# A nanobody against a HicA family toxin

The starting design was a 118-residue nanobody, modelled with its CDRs and part of its framework against a strand and neighbouring helix of a type II toxin-antitoxin system HicA family toxin from Microbacteriaceae. All structures and binding outcomes here were computed, not measured.

Target: MKAREVITKITSQGGELIRQRGSHRFFRIEVNGVVAHTTVSGKDRDDIPAGLLSKIDRDLAPALGKGWTKK

Starting binder: QVQLVESGGGLVQPGGSLRLSCVASGFTSDLYQINWFRQAPGKEREFVAGVSSEDGSTYYADSVKGRFTVSRDDAKNTVYLQMNSLKPEDTGVYYCKRTDSDTLYSLWGQGTQVTVSS

Numbering is sequential along each chain, not by an antibody scheme. In CDR1, binder Gln33 and Asn35 lay along target Leu17 to Gln20. In CDR2, Ser52 and Ser57 hydrogen-bonded to target Gln20, Glu54 paired with target Arg19, and Tyr59 rested against target Arg4, Ile7, Leu17 and Arg25. Lys97 in CDR3 formed a salt bridge with target Glu16.

Each mutant changed binder residues in the incumbent, the best design so far, and was compared with it.

## 1. Gln33Ile/Ser57Gly

The sequence containing Gln33Ile/Ser57Gly was predicted to bind more tightly and became the incumbent. Both positions gave up hydrogen bonds to target Gln20, and Ile33 settled against target Leu17, a plausible hydrophobic match. The pose shifted: binder Glu54 lost its salt bridge, Asn35 gained a hydrogen bond to target Glu16, and framework Phe47 met target Gly14 and Gly15. Neither change could be credited alone.

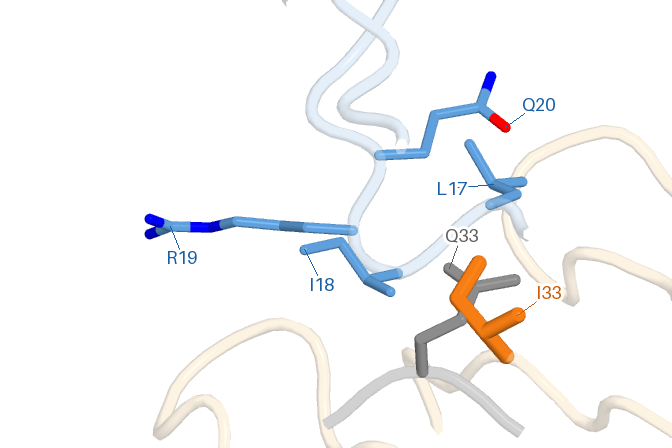
Gln33Ile beside target Leu17 to Gln20, with the old side chain gray, the new one orange and target residues blue. Only one of the repeated predictions is pictured each time, with dashes for its possible hydrogen bonds; only those that persist from model to model count as bonds in the text.

## 2. Glu54Asp/Tyr59His/Leu104Ala

Glu54Asp/Tyr59His/Leu104Ala was predicted to be far weaker than the incumbent. His59 kept target Thr11 and Leu17 but lost Ile7 and the hydrogen bond to Arg25, while Ala104 left target Arg19. The smaller side chains probably covered too little surface, despite a new bond from Asp54 to the backbone of target Gly22.

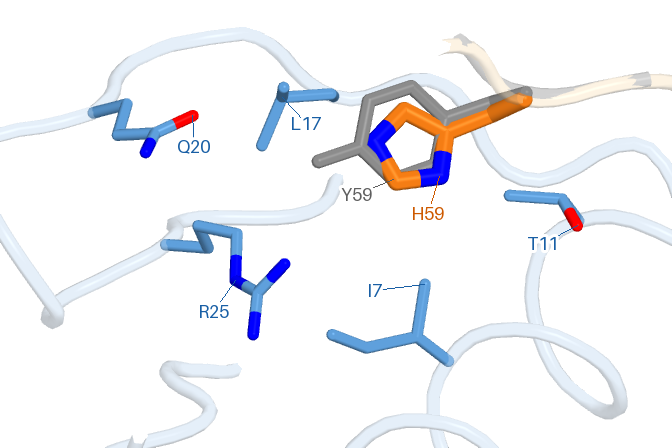
Tyr59His with target Ile7, Thr11, Leu17, Gln20 and Arg25.

## 3. Glu54Asp/Thr99Asp

The Glu54Asp/Thr99Asp binder bound much more weakly in the prediction, with no reliable pose. Glu54 had leaned on target Gln20, and Thr99 in CDR3 had grazed target Ile18. A carboxylate beside that hydrophobic side chain may have been costly.

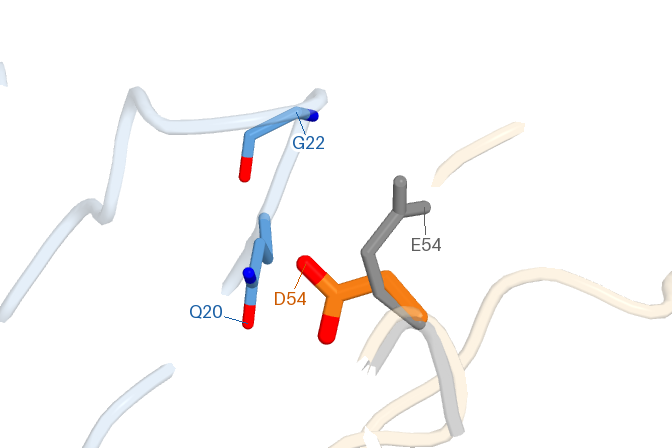
Glu54Asp overlaid on the earlier pose, near target Gln20 and Gly22.

## 4. Asp55Asn/Ser101Phe/Asp102Leu

With Asp55Asn/Ser101Phe/Asp102Leu, the modelled complex seemed far looser and its arrangement was uncertain. Asp55 had hydrogen-bonded to target Gln20, while Ser101 and Asp102 had sat by target Arg19. Removing acids and adding hydrophobic bulk probably suited this basic patch poorly.

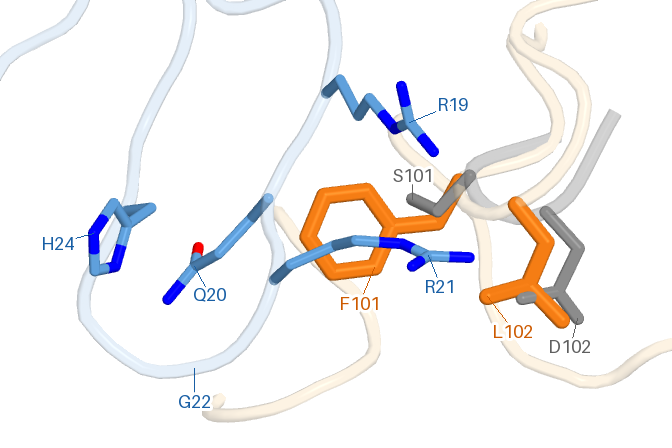
Ser101Phe/Asp102Leu overlaid on the earlier pose, near target Arg19 to Gly22 and His24.

## 5. Thr99Ile/Asp102Glu/Leu104Asp

For Thr99Ile/Asp102Glu/Leu104Asp, the result was a gain in predicted binding, and this mutant became the incumbent. Ile99 packed against target Ile18, which threonine had only brushed, and binder Ile33 joined it. Asp104 replaced leucine's packing against target Arg19 with a salt bridge. Glu102 hardly touched target Arg21, and binder Ser101 lost its backbone bond to target Arg19. The likely benefit was matching hydrophobe to hydrophobe and acid to base, though no change was isolated.

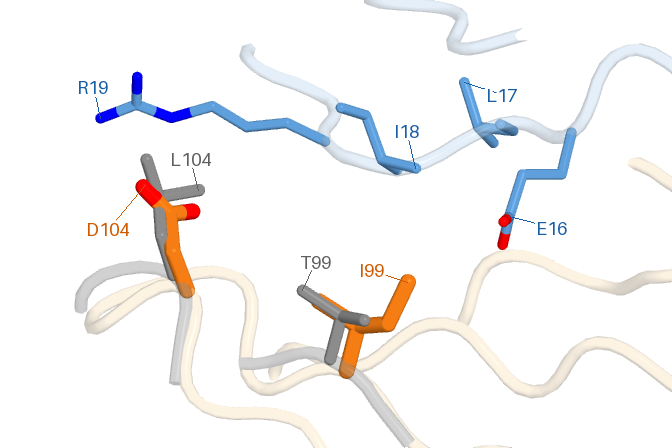
Thr99Ile/Leu104Asp with target Glu16 to Arg19.

## 6. Asn35Tyr/Asp104Gly

The sequence containing Asn35Tyr/Asp104Gly was predicted to bind far more loosely, without a dependable pose. Asn35 had hydrogen-bonded to target Glu16 and the Leu17 backbone, a role a bulky ring would struggle to fill. Gly104 also removed the charge facing target Arg19.

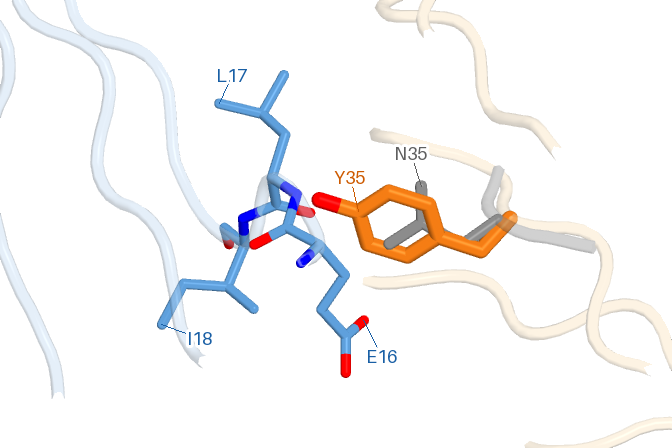
Asn35Tyr overlaid on the earlier pose, near target Glu16 to Ile18.

## 7. Ser52Asn/Ile99Val

Ser52Asn/Ile99Val came out weaker than the incumbent in the prediction. Asn52 kept serine's bond to target Gln20 and added packing on target Leu17, but the shorter Val99 scarcely reached target Ile18. Binder Glu54 also lost its hold on target Gln20 and Gly22. New contacts, including a salt bridge from binder Asp104 to target Arg21, apparently did not compensate.

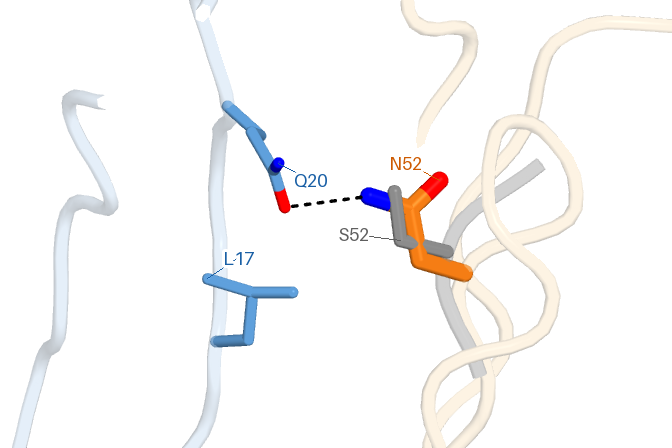
Ser52Asn with target Leu17 and Gln20.

## 8. Glu54Leu/Tyr59Glu

The Glu54Leu/Tyr59Glu binder was computed to bind much more weakly and could not be placed with confidence. Leucine could not reproduce the Glu54 side chain's bond to the target Gly22 backbone. Glu59 put a charge where tyrosine had covered target Ile7, Thr11 and Leu17, probably a poor trade even with arginines nearby.

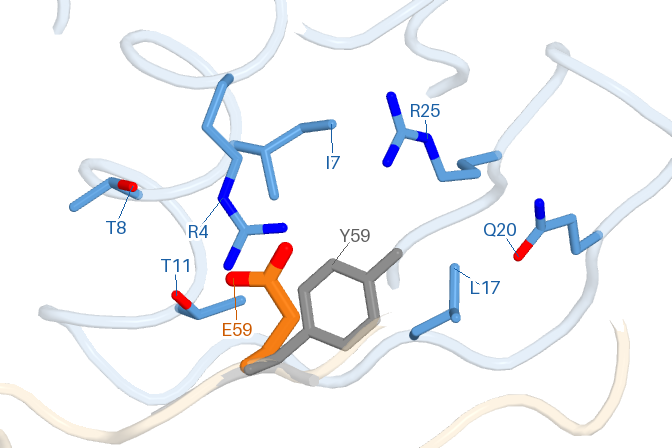
Tyr59Glu overlaid on the earlier pose, near target Arg4, Ile7, Thr11, Leu17 and Arg25.

## 9. Asp55Gly/Tyr59Phe

With Asp55Gly/Tyr59Phe, the predicted complex seemed more loosely bound. Phe59 preserved the ring's packing but, lacking a hydroxyl, lost the bond to target Arg25. Gly55 gave up the bond to target Gln20, and binder Glu54 and Tyr60 lost hydrogen bonds too. This suggested that polar contacts mattered alongside packing.

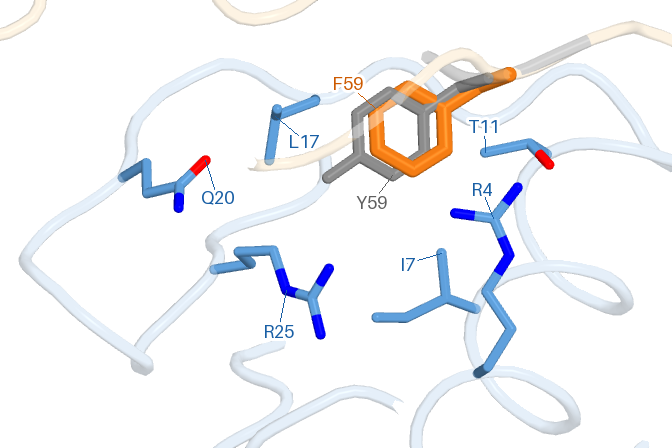
Tyr59Phe with target Arg4, Ile7, Thr11, Leu17 and Arg25.

## 10. Ser52Thr/Glu54Asp/Ser101Thr

Ser52Thr/Glu54Asp/Ser101Thr gave a loss in predicted binding. Thr52 kept the bond to target Gln20 and added contact with Leu17, and Thr101 kept a backbone bond to target Arg21. However, Asp54 missed target Gly22 and binder Asp55 lost its bond to target Gln20. Even conservative changes seemed to disturb CDR2's fit.

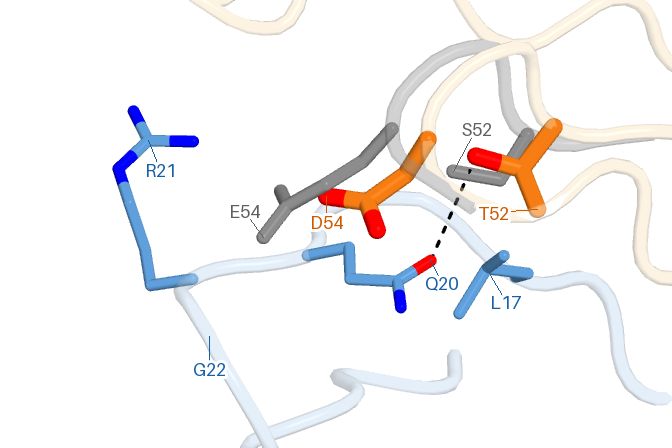
Glu54Asp/Ser52Thr with target Leu17 and Gln20 to Gly22.

## 11. Asn35His/Glu54Leu

The sequence containing Asn35His/Glu54Leu was expected to bind far more loosely, and no trustworthy pose emerged. It altered the hydrogen-bonding groups at both ends of the target strand, by Glu16 and by Gly22. Histidine is polar but may not have matched asparagine's geometry.

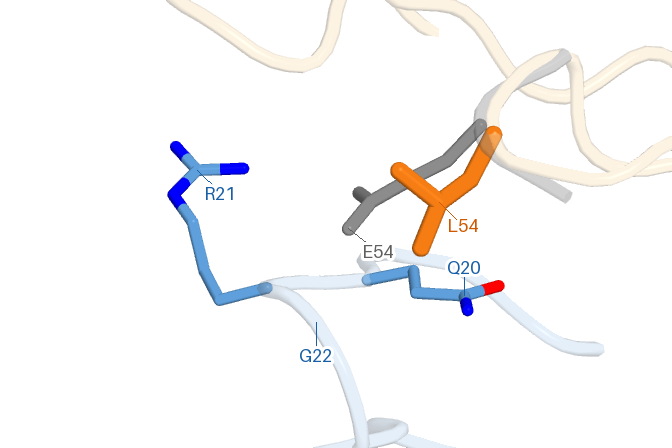
Glu54Leu overlaid on the earlier pose, near target Gln20 to Gly22.

## 12. Ser52Phe/Thr58Ser/Glu102Trp

Ser52Phe/Thr58Ser/Glu102Trp was far weaker than the incumbent by prediction. Phe52 lay against target Gln20 without serine's hydrogen bond, and binder Glu54 and Asp55 lost their contacts there, suggesting that the ring displaced the loop. Ser58 lost a backbone bond to target Arg4. Trp102, like glutamate, only skimmed target Arg21.

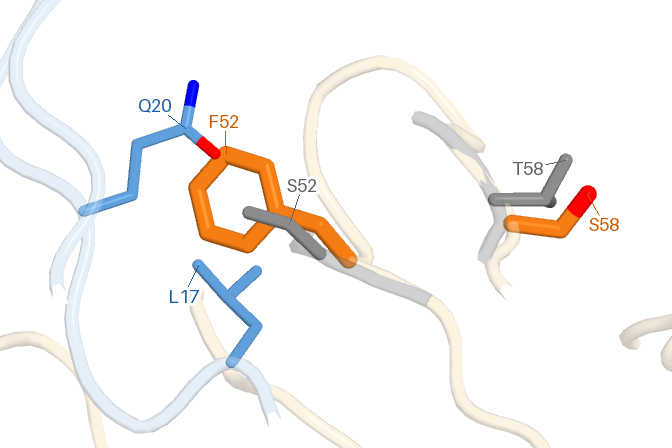
Ser52Phe/Thr58Ser with target Leu17 and Gln20.

## 13. Ile33Tyr/Asn35Ser

The Ile33Tyr/Asn35Ser binder was predicted to bind much more weakly, with an unresolved pose. Ile33 had fitted against target Leu17, Ile18 and Arg19, where tyrosine may have been too large. Serine was possibly too short to replace Asn35's hydrogen bonds.

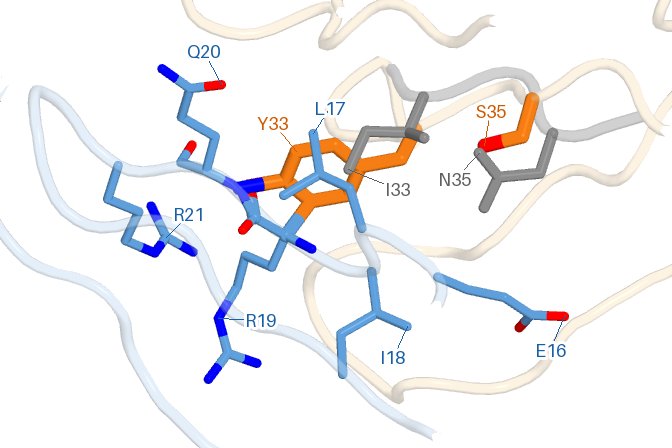
Ile33Tyr/Asn35Ser with target Glu16 to Arg21.

## 14. Ile33Tyr/Asn35Leu/Tyr59Leu

With Ile33Tyr/Asn35Leu/Tyr59Leu, the computed complex seemed far looser and had no convincing pose. All three original residues had touched target Leu17. Leu35 resembled asparagine in size but had no side-chain hydrogen-bonding groups, and Leu59 lacked both ring and hydroxyl.

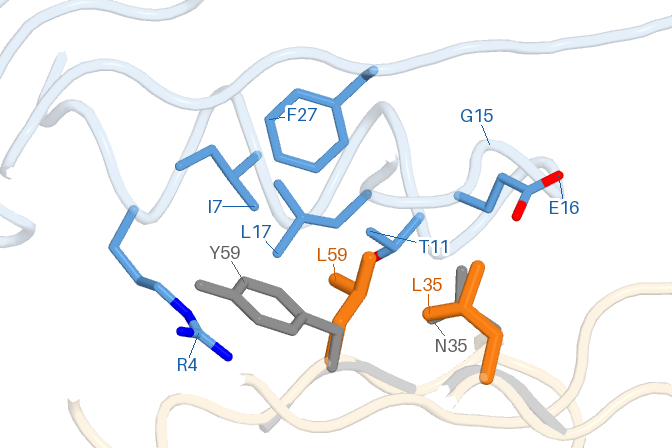
Tyr59Leu/Asn35Leu overlaid on the earlier pose, near target Arg4, Ile7, Thr11, Glu16 and Leu17.

## 15. Ile33Phe/Asp55Thr/Ser101Tyr

For Ile33Phe/Asp55Thr/Ser101Tyr, the result was a large loss in predicted binding, with no reliable placement. Rings at 33 and 101 may have crowded the target strand from Leu17 to Arg21, while Thr55 removed the carboxylate facing target Gln20.

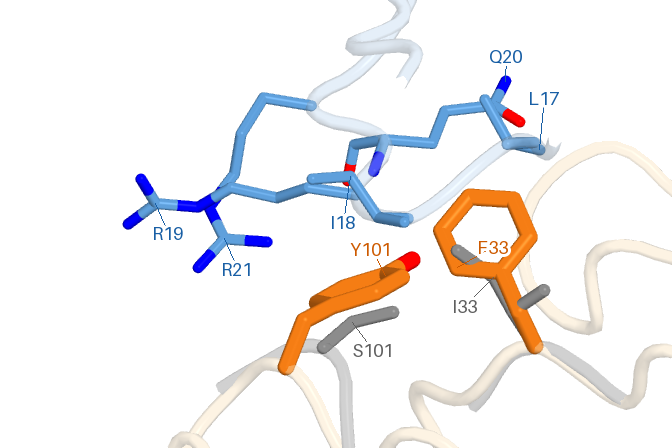
Ile33Phe/Ser101Tyr overlaid on the earlier pose, near target Leu17 to Arg21.

## 16. Ile33Leu/Glu54Ser/Asp55Leu

The sequence containing Ile33Leu/Glu54Ser/Asp55Leu bound far more loosely in the model. Leu33 retained isoleucine's partners, which pointed toward CDR2 as the cause. Ser54 lost the bond to target Gly22, Leu55 only packed against target Gln20, and binder Thr58 and Tyr59 lost target Arg4.

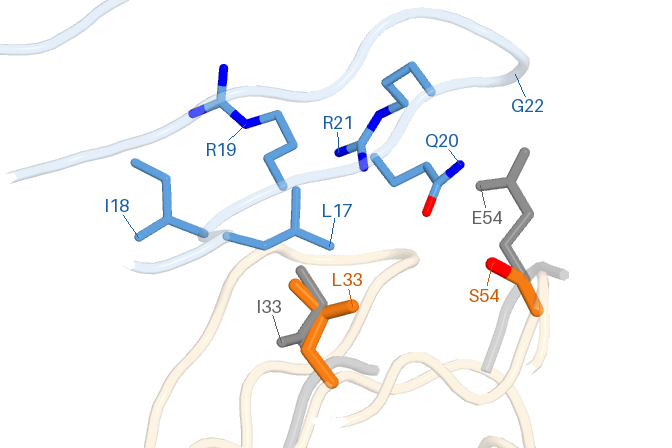
Ile33Leu/Glu54Ser with target Leu17 to Gly22.

## 17. Ile33Val/Thr58Lys/Glu102Asp

Ile33Val/Thr58Lys/Glu102Asp was computed to be much weaker than the incumbent. Val33 reached only target Leu17, and binder Ile99 also came off target Ile18, suggesting that the hydrophobic cluster had opened. Lys58 lost the backbone bond to target Arg4, perhaps through charge repulsion, and Asp102 made no lasting contact.

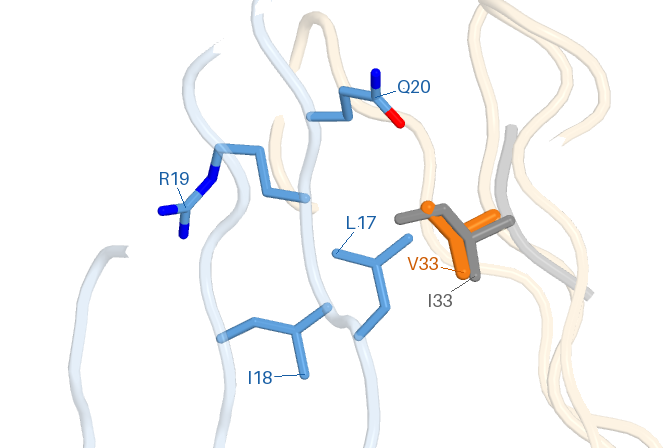
Ile33Val with target Leu17 to Gln20.

## 18. Asn35Leu/Asp55Asn/Asp104Arg

The Asn35Leu/Asp55Asn/Asp104Arg binder was expected to bind far more weakly and found no settled pose. Arg104 put a positive charge where aspartate had paired with target Arg19, probably causing repulsion. Leu35 removed the amide that had bonded to target Glu16 and Leu17, and Asn55 neutralized another acid.

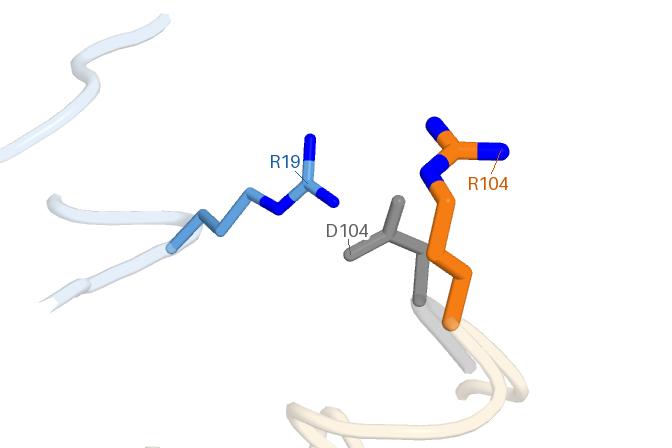
Asp104Arg overlaid on the earlier pose, near target Arg19.

## The final design

The best design was mutant 5, carrying Gln33Ile/Ser57Gly/Thr99Ile/Asp102Glu/Leu104Asp. It was predicted to bind far better than the start, with a confidently modelled interface.

Final binder: QVQLVESGGGLVQPGGSLRLSCVASGFTSDLYIINWFRQAPGKEREFVAGVSSEDGGTYYADSVKGRFTVSRDDAKNTVYLQMNSLKPEDTGVYYCKRIDSETDYSLWGQGTQVTVSS

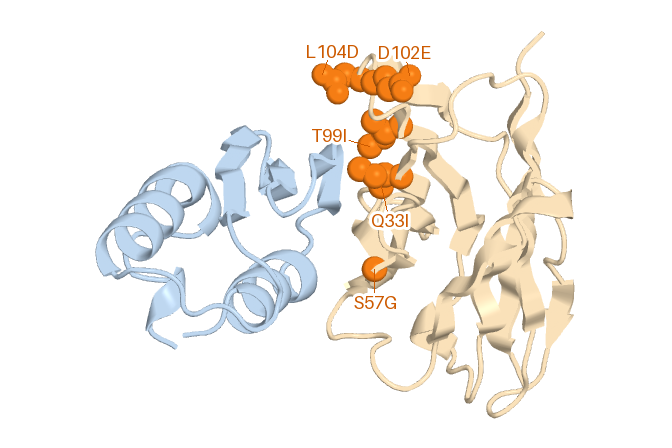
The final complex, with the target pale blue, the binder pale orange and side chains that differ from the start as orange spheres.

## What this target wants

The predictions favored a binder that matched the varied chemistry of the target's Glu16 to Arg21 strand. Binder Ile33 and Ile99 covered its hydrophobic part at Leu17 and Ile18, while Asp104 paired with target Arg19 and Lys97 with target Glu16. Binder Asn35 hydrogen-bonded to target Glu16 and the Leu17 backbone, and every mutant that replaced it lost a reliable pose.

In CDR2, the predictions favored small, polar Ser52 and acidic Glu54 and Asp55 around target Gln20 and Gly22. Binder Tyr59 supplied a ring against the target helix and Leu17, plus a hydroxyl for Arg25. Framework Phe37 and Phe47 added packing around target Glu16.

The changes to avoid, on these predictions, were aromatics at binder positions 33, 35, 52 and 101, valine at 33 or 99, and loss of the acids at 54, 55 and 104. Because every mutant combined changes, these preferences for individual positions remained inferences.